Antibody edits against a fungal ferroxidase

The surface this antibody covers is a stretch of the ferroxidase's β-strands and their connecting loops, bordered by a helix. It mixes small polar residues and exposed backbone with hydrophobic spots and charged side chains.

Target sequence: MDEYHALSDKAMDDILATLEEVVETRGNTNHEVDYHSGVLTLHLGQSGTYVINKQPPNKQIWLSSPISGPKRYDYHEETRTWVYSRDNRTLDGLLSEELSTIFGEPIKFSLD

Starting antibody Fv: VH: QVQLQESGAELMKPGASVKLSCKTSGYTFTFGAIEWLKQRPGHGLEWVGEIDPRYGDTKYNEKFKGRATFTADTSSNMAYMQLSSLTTEDSAIYYCARPNLQNIFSIGYWGQGTSVTVSS VL: DIVMTQSPSSLSVSAGEKVTLSCKSSQSVLNEIINQILLAWYQQKPGQAPKLLIYGASTRFSGVPDRFTGSGSGTDFTLTISSVQAEDLAVYYCQNSDFDTITFGAGTKLELK

A model of the two together, with the target as the first chain:
Amino acid sequence: MDEYHALSDKAMDDILATLEEVVETRGNTNHEVDYHSGVLTLHLGQSGTYVINKQPPNKQIWLSSPISGPKRYDYHEETRTWVYSRDNRTLDGLLSEELSTIFGEPIKFSLD
Amino acid sequence: QVQLQESGAELMKPGASVKLSCKTSGYTFTFGAIEWLKQRPGHGLEWVGEIDPRYGDTKYNEKFKGRATFTADTSSNMAYMQLSSLTTEDSAIYYCARPNLQNIFSIGYWGQGTSVTVSS
Amino acid sequence: DIVMTQSPSSLSVSAGEKVTLSCKSSQSVLNEIINQILLAWYQQKPGQAPKLLIYGASTRFSGVPDRFTGSGSGTDFTLTISSVQAEDLAVYYCQNSDFDTITFGAGTKLELK
Repeated sequence: MDEYHALSDKAMDDILATLEEVVETRGNTNHEVDYHSGVLTLHLGQSGTYVINKQPPNKQIWLSSPISGPKRYDYHEETRTWVYSRDNRTLDGLLSEELSTIFGEPIKFSLD
Repeated sequence: QVQLQESGAELMKPGASVKLSCKTSGYTFTFGAIEWLKQRPGHGLEWVGEIDPRYGDTKYNEKFKGRATFTADTSSNMAYMQLSSLTTEDSAIYYCARPNLQNIFSIGYWGQGTSVTVSS
Repeated sequence: DIVMTQSPSSLSVSAGEKVTLSCKSSQSVLNEIINQILLAWYQQKPGQAPKLLIYGASTRFSGVPDRFTGSGSGTDFTLTISSVQAEDLAVYYCQNSDFDTITFGAGTKLELK
């Protein structure tokens, strides 16, 4: 459990740092990011709302994407990535792709 | 303006299959799932399932698993539901809909519905 | 699976009256991790598709008049119409969703006297 919190807290902090920069430099008054108690909420106005949260009972990170719906990510130690087993996509890859689409320019997330 | 335009009414015989269509406009088709819902008189609303048009993932209500099939065509912004082995219990209005982008656990926009009548 | 129970099944009121509709879930619809109540209300007028009124138990969807108010917590939820209008003649549904399923109540039919 302590290892899960260390890994998931780092992932959430890295996501938050990237989103804070994106909202500050490319966003408008309808864009806001908030992080409390393991729950990250990203408001993107008409593009909708992302929720990204730690799910300690399952040792997962959960994502509610307005584009692709709910995803559940497990940490894979051998690749050091958060992966959703159903589609084999990474959390940072999905966020990079979807936010680049929403903002119309490259946005890269790296969870290392 | 978000719109979901469904295909016209269907009159079917028991045992047949029907394919319903849902044309979307006014938003990016790959943004959000397409939900399918059934409404029989006296039975309220029942979720049939959903398709994620971006990645092709599907979820089905257990009651319809094996009989309902969802597809999507991102080149034409069309979603489809095929329902096989029809019985009179399948006579209903079927809706396509999409989630509220502010809260994906709620359904923000609905088509006008397609009436399916199954009679011998 | 979660069961959503609505009461009454139908209700007749005069225009201008306050109406309270009940929705009860068989288990909590609060997602405690994200602190969100996964409860929505819909209005369906005769011959029309449903329309979203309330999500998150208490948040009005865009364009919904102020007379519609959602409230409640745990397993007990209400939709209140503070002053019923003629155009409010409809069936009202509550709904829960999680990551896997979407479930509706049986509906409450609102009629005007």

HC and LC mark the antibody's heavy and light chains, each numbered sequentially. All structures and binding effects here are computed, and would take experiments to confirm. Each trial makes one edit to the running best, initially the starting Fv.

What does HC Q102Y do in CDR-H3? Prediction: it impairs binding. The glutamine lies against target G48 and hydrogen-bonds to T49 and the backbone of G45. The tyrosine variant cannot be placed reliably, so its contacts are unknown, but a rigid ring may be a poor substitute for a flexible amide here.

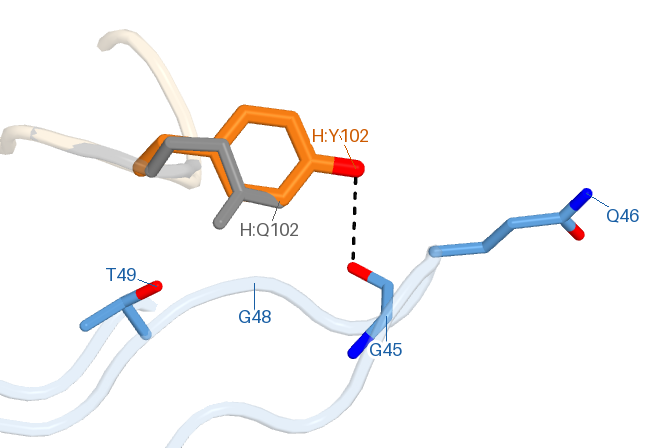
HC Q102Y near target G45, Q46, G48 and T49, with the old side chain gray, the new one orange and target residues blue. Here and below, any dashes link polar atoms that lie close in one sampled model; the text goes by what most predictions agree on, which may be fewer bonds.

How does HC A33N fare in CDR-H1? Prediction: the design is more likely to bind, by the model. Alanine makes no consistent contact, and asparagine only grazes the target from I67 to P70. Elsewhere, HC R54 gains a salt bridge to target E98, while HC Y55 loses its contacts with S68 and E98, and HC D57 its bridge to K71. This mixed exchange leaves the cause unclear. A33N joins the running best.

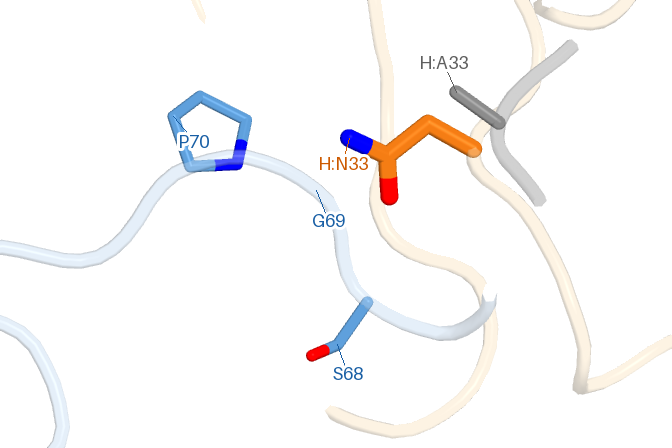
HC A33N beside target S68, G69 and P70.

What about HC I104Q, in CDR-H3? Prediction: the edit is strongly unfavorable. Isoleucine rests on target S64, G69 and P70. Glutamine instead lies against S65 and P66, hydrogen-bonding to S64 and the T49 backbone. In this loop as it stands, the new bonds apparently do not repay the lost packing.

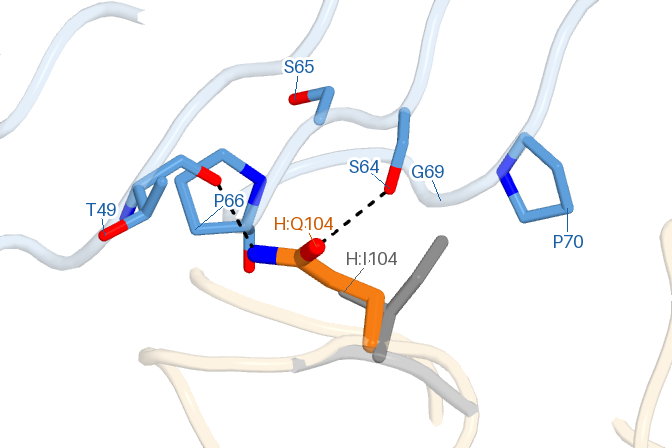
HC I104Q among target T49, S64, S65, P66, G69 and P70.

What follows from HC F31W in CDR-H1? Prediction: binding is essentially unchanged. Phenylalanine sits on target I67 and T101, and tryptophan also reaches I102. This largely hydrophobic patch seems to accept either ring, and phenylalanine stays.

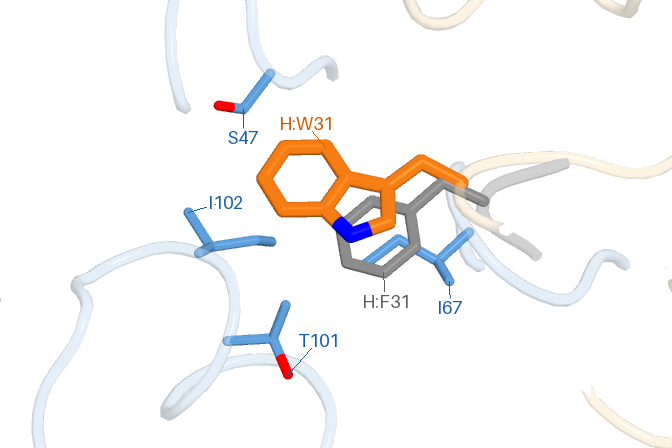
HC F31W with target S47, I67, T101 and I102.

How does LC I33K affect CDR-L1's side of the interface? Prediction: the variant is less likely to bind, by the model. Isoleucine leans on target Q55 and P57, whereas lysine only brushes V39, K54, Q55 and P56. It probably gives up useful packing while bringing a positive charge near another lysine.

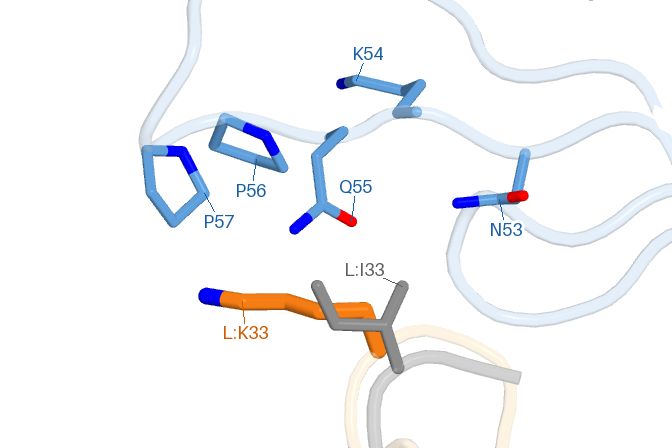
LC I33K alongside target N53 through P57.

What happens with HC T58W in CDR-H2? Prediction: there is no clear change in binding. Both residues hydrogen-bond to target R86 through their backbone, which may be why the side chain matters little. HC R54 trades its bridge to target E98 for a hydrogen bond to T101. Threonine stays.

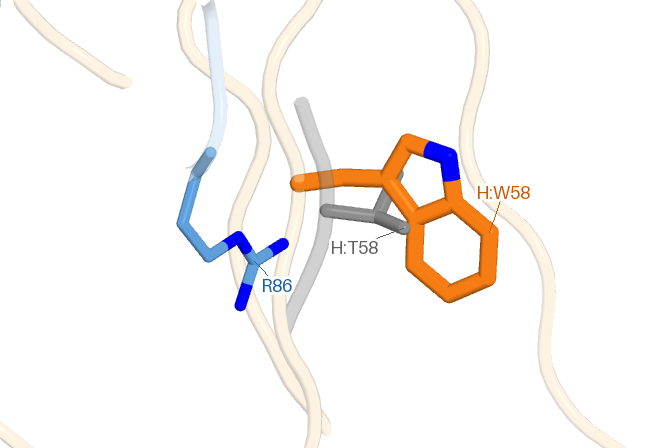
HC T58W next to target R86.

And LC F99D, in CDR-L3? Prediction: it severely impairs binding. The ring packs against target W62, P70 and R72. Aspartate keeps only R72, with which it forms a salt bridge. HC I104 also loses target P70, and LC I33 loses P57. An exposed charge pair seems a poor replacement for hydrophobic bulk.

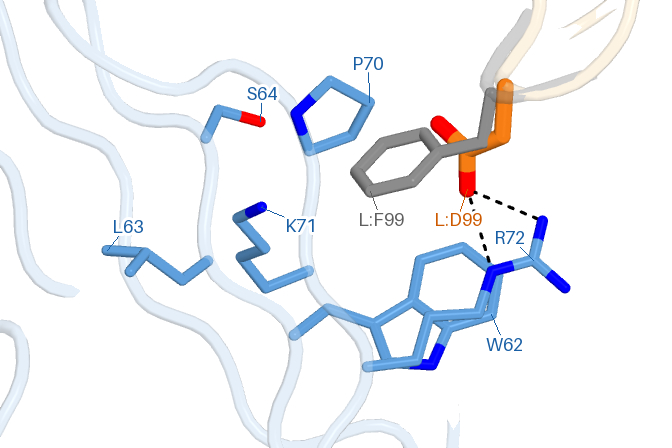
LC F99D with target W62, L63, S64, P70, K71 and R72.

What does HC I104N do? Prediction: the design is far less likely to bind, by the model. No dependable bound structure emerges. A short, polar asparagine may be unable to replace isoleucine's packing on target S64, G69 and P70.

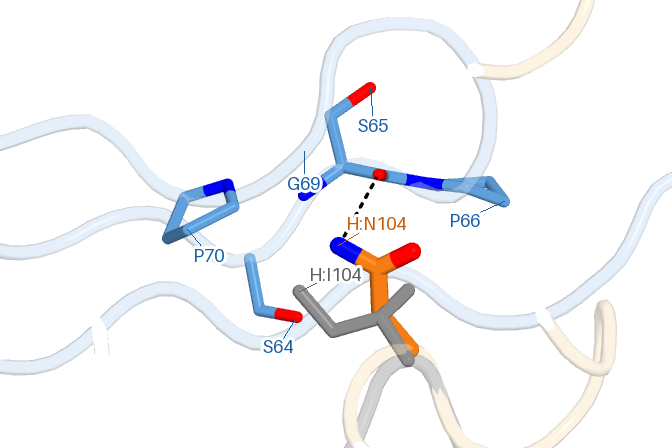
HC I104N near target S64, S65, P66, G69 and P70.

How does LC D100Y fare in CDR-L3? Prediction: the edit is highly unfavorable. Aspartate forms a salt bridge with target R72, which neutral tyrosine cannot do. The variant's position on the target is uncertain, so lost charge and added bulk are both possible causes.

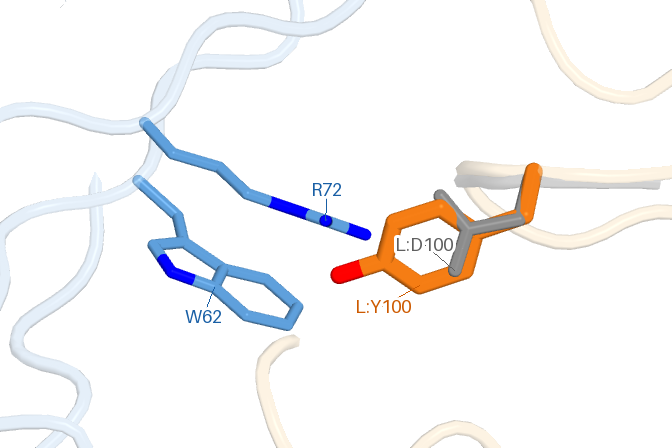
LC D100Y near target W62 and R72, with the variant overlaid on the earlier design's pose.

What comes of HC L101P in CDR-H3? Prediction: it greatly improves binding. Proline keeps the backbone hydrogen bond to target T49 but gives up leucine's contact with P66, while HC K59 settles against R86. These contacts hardly explain so large a change. Proline restricts backbone rotation, so it may hold the loop in a suitable shape. The running best now carries HC A33N and L101P.

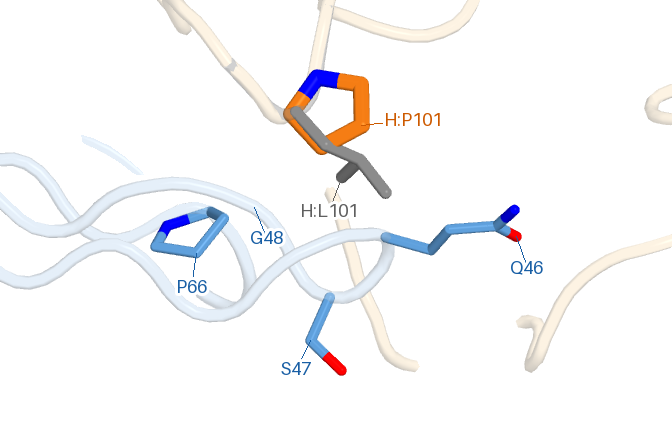
HC L101P beside target Q46, S47, G48 and P66.

What about LC F99A? Prediction: the variant is much less likely to bind, by the model. Phenylalanine here covers target W62, P70, K71 and R72, while alanine touches only P70 and R72. A methyl group probably leaves too much of the site unfilled.

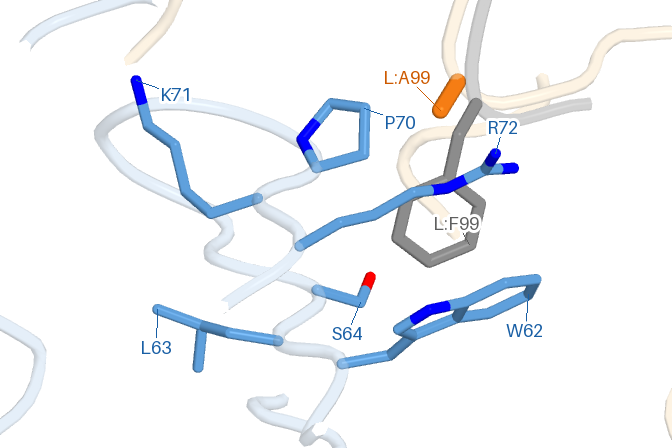
LC F99A facing target W62 to S64 and P70 to R72.

How does HC F31L compare? Prediction: the edit is unfavorable. Leucine keeps target I67 and T101 but misses I102, which phenylalanine reaches in this design. HC G32 loses its backbone bond to I67 and HC K59 leaves R86, although HC N33 gains a hold on S68 and LC I34 on V51. With tryptophan tolerated, the patch appears to prefer a broad aromatic face.

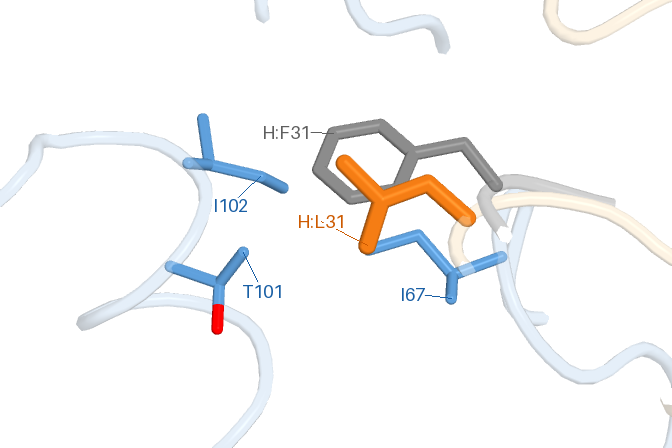
HC F31L against target I67, T101 and I102.

What does LC F99I do? Prediction: the design is about as likely to bind as before. Isoleucine keeps target P70 and R72 but loses W62 and K71, and LC D100 loses its bridge to R72. Alanine touches the same residues, so the difference probably lies in how much hydrophobic volume each supplies. Phenylalanine is retained.

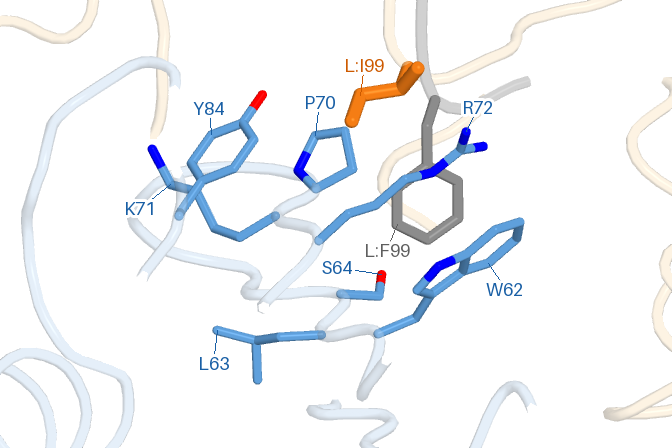
LC F99I with target W62 to S64, P70 to R72, and Y84.

What does LC F99D do with HC P101 in place? Prediction: it again sharply impairs binding. Aspartate pairs with target R72 but abandons W62, P70 and K71. LC D100 loses its own bridge to R72, so one charge pair merely replaces another, and a new contact between LC I34 and target V51 evidently cannot compensate.

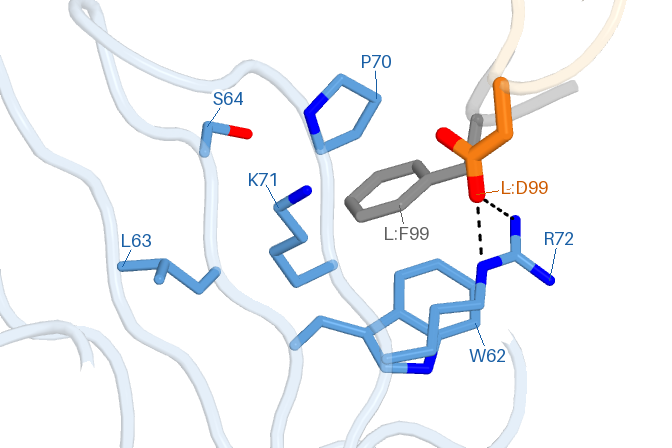
LC F99D in the HC P101 design, near target W62 to S64 and P70 to R72.

And HC I104Q with HC P101 in place? Prediction: it improves binding. As before, glutamine leaves target G69 and P70, lies against S65 and P66, and hydrogen-bonds to S64 and the T49 backbone. This time it also keeps the packing on S64. HC N33 gains a bond to the target's S68 backbone, while HC T58 loses its bond to R86. Only HC L101P separates this design from the earlier glutamine variant, so proline may shape the loop, or free room by P66, to suit the amide. I104Q enters the running best.

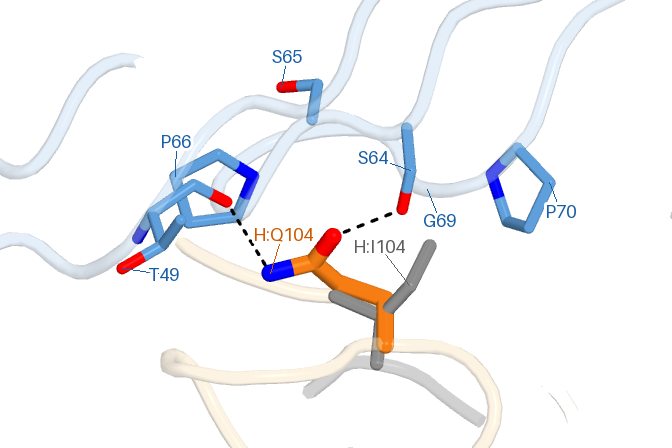
HC I104Q in the HC P101 design, among target T49, S64 to P66, G69 and P70.

How does LC F99A fare alongside HC Q104? Prediction: it is very unfavorable. With the ring gone from target W62, P70 and R72, the model cannot settle on a bound arrangement. The remodelled CDR-H3 does not seem to remove the need for bulk here.

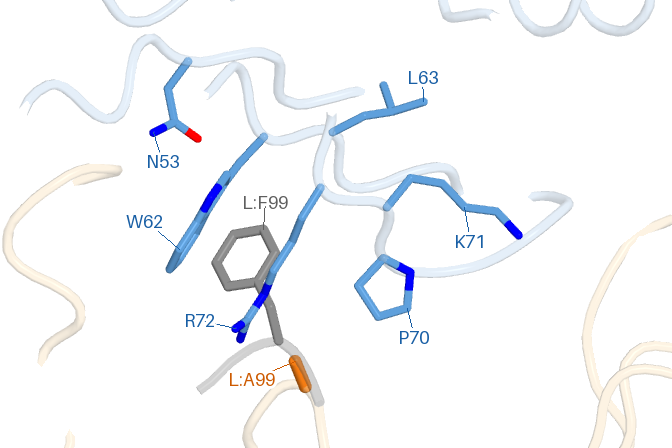
LC F99A near target N53, W62, L63, P70, K71 and R72.

What follows from LC V29A in CDR-L1? Prediction: the design is far less likely to bind, by the model. Neither residue makes lasting contact with the target, yet HC Q104 loses its hydrogen bonds to target T49 and S64 and its packing on S64. Valine may support CDR-L1 from within, and through it the neighboring CDR-H3.

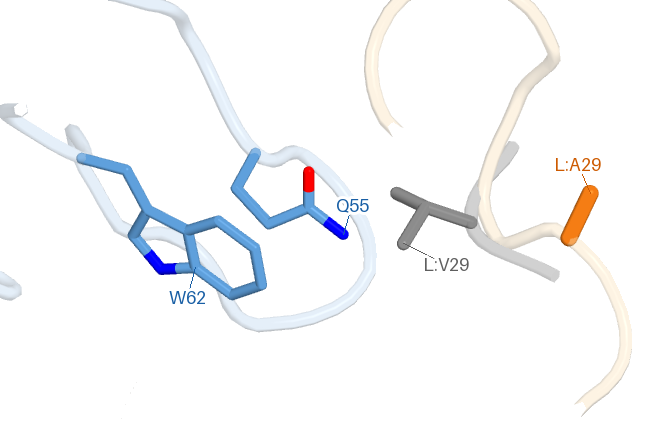
LC V29A with target Q55 and W62.

The best design overall carries HC A33N, L101P and I104Q. It has a confidently modelled interface and is predicted to bind far better than the starting Fv.

Final Fv: VH: QVQLQESGAELMKPGASVKLSCKTSGYTFTFGNIEWLKQRPGHGLEWVGEIDPRYGDTKYNEKFKGRATFTADTSSNMAYMQLSSLTTEDSAIYYCARPNPQNQFSIGYWGQGTSVTVSS VL: DIVMTQSPSSLSVSAGEKVTLSCKSSQSVLNEIINQILLAWYQQKPGQAPKLLIYGASTRFSGVPDRFTGSGSGTDFTLTISSVQAEDLAVYYCQNSDFDTITFGAGTKLELK

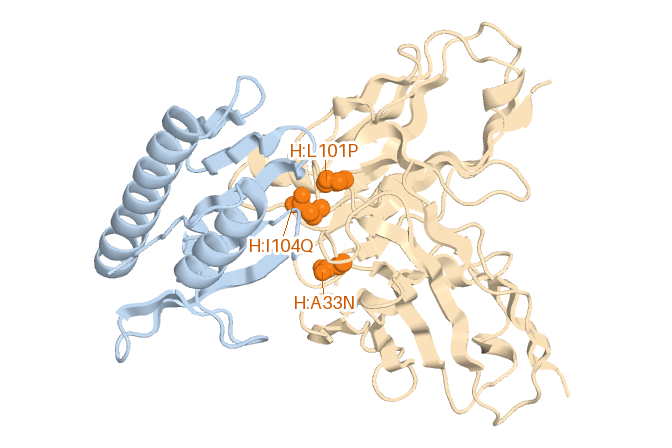
The final complex, with the target pale blue, the antibody pale orange and side chains that differ from the start as orange spheres.

What does this target want from a binder? The predictions favor a CDR-H3 that hydrogen-bonds to the strands around target T49 and S64, with proline at HC 101 and glutamines at HC 102 and 104. The glutamine at 104 helps only with the proline present. They also favor asparagine at HC 33, beside the target's S68 backbone.

Around this polar center, the model prefers an aromatic ring at HC 31 for target I67 and T101, and a large hydrophobic residue, phenylalanine or isoleucine, at LC 99 for P70 and R72. It favors keeping aspartate at LC 100 near target R72, isoleucine at LC 33 and valine at LC 29, while HC 58 accepts either threonine or tryptophan.

The predictions argue against alanine or aspartate at LC 99, tyrosine at HC 102 or LC 100, lysine at LC 33, leucine at HC 31 and alanine at LC 29. Asparagine at HC 104 is also disfavored, though it is tried only without the proline.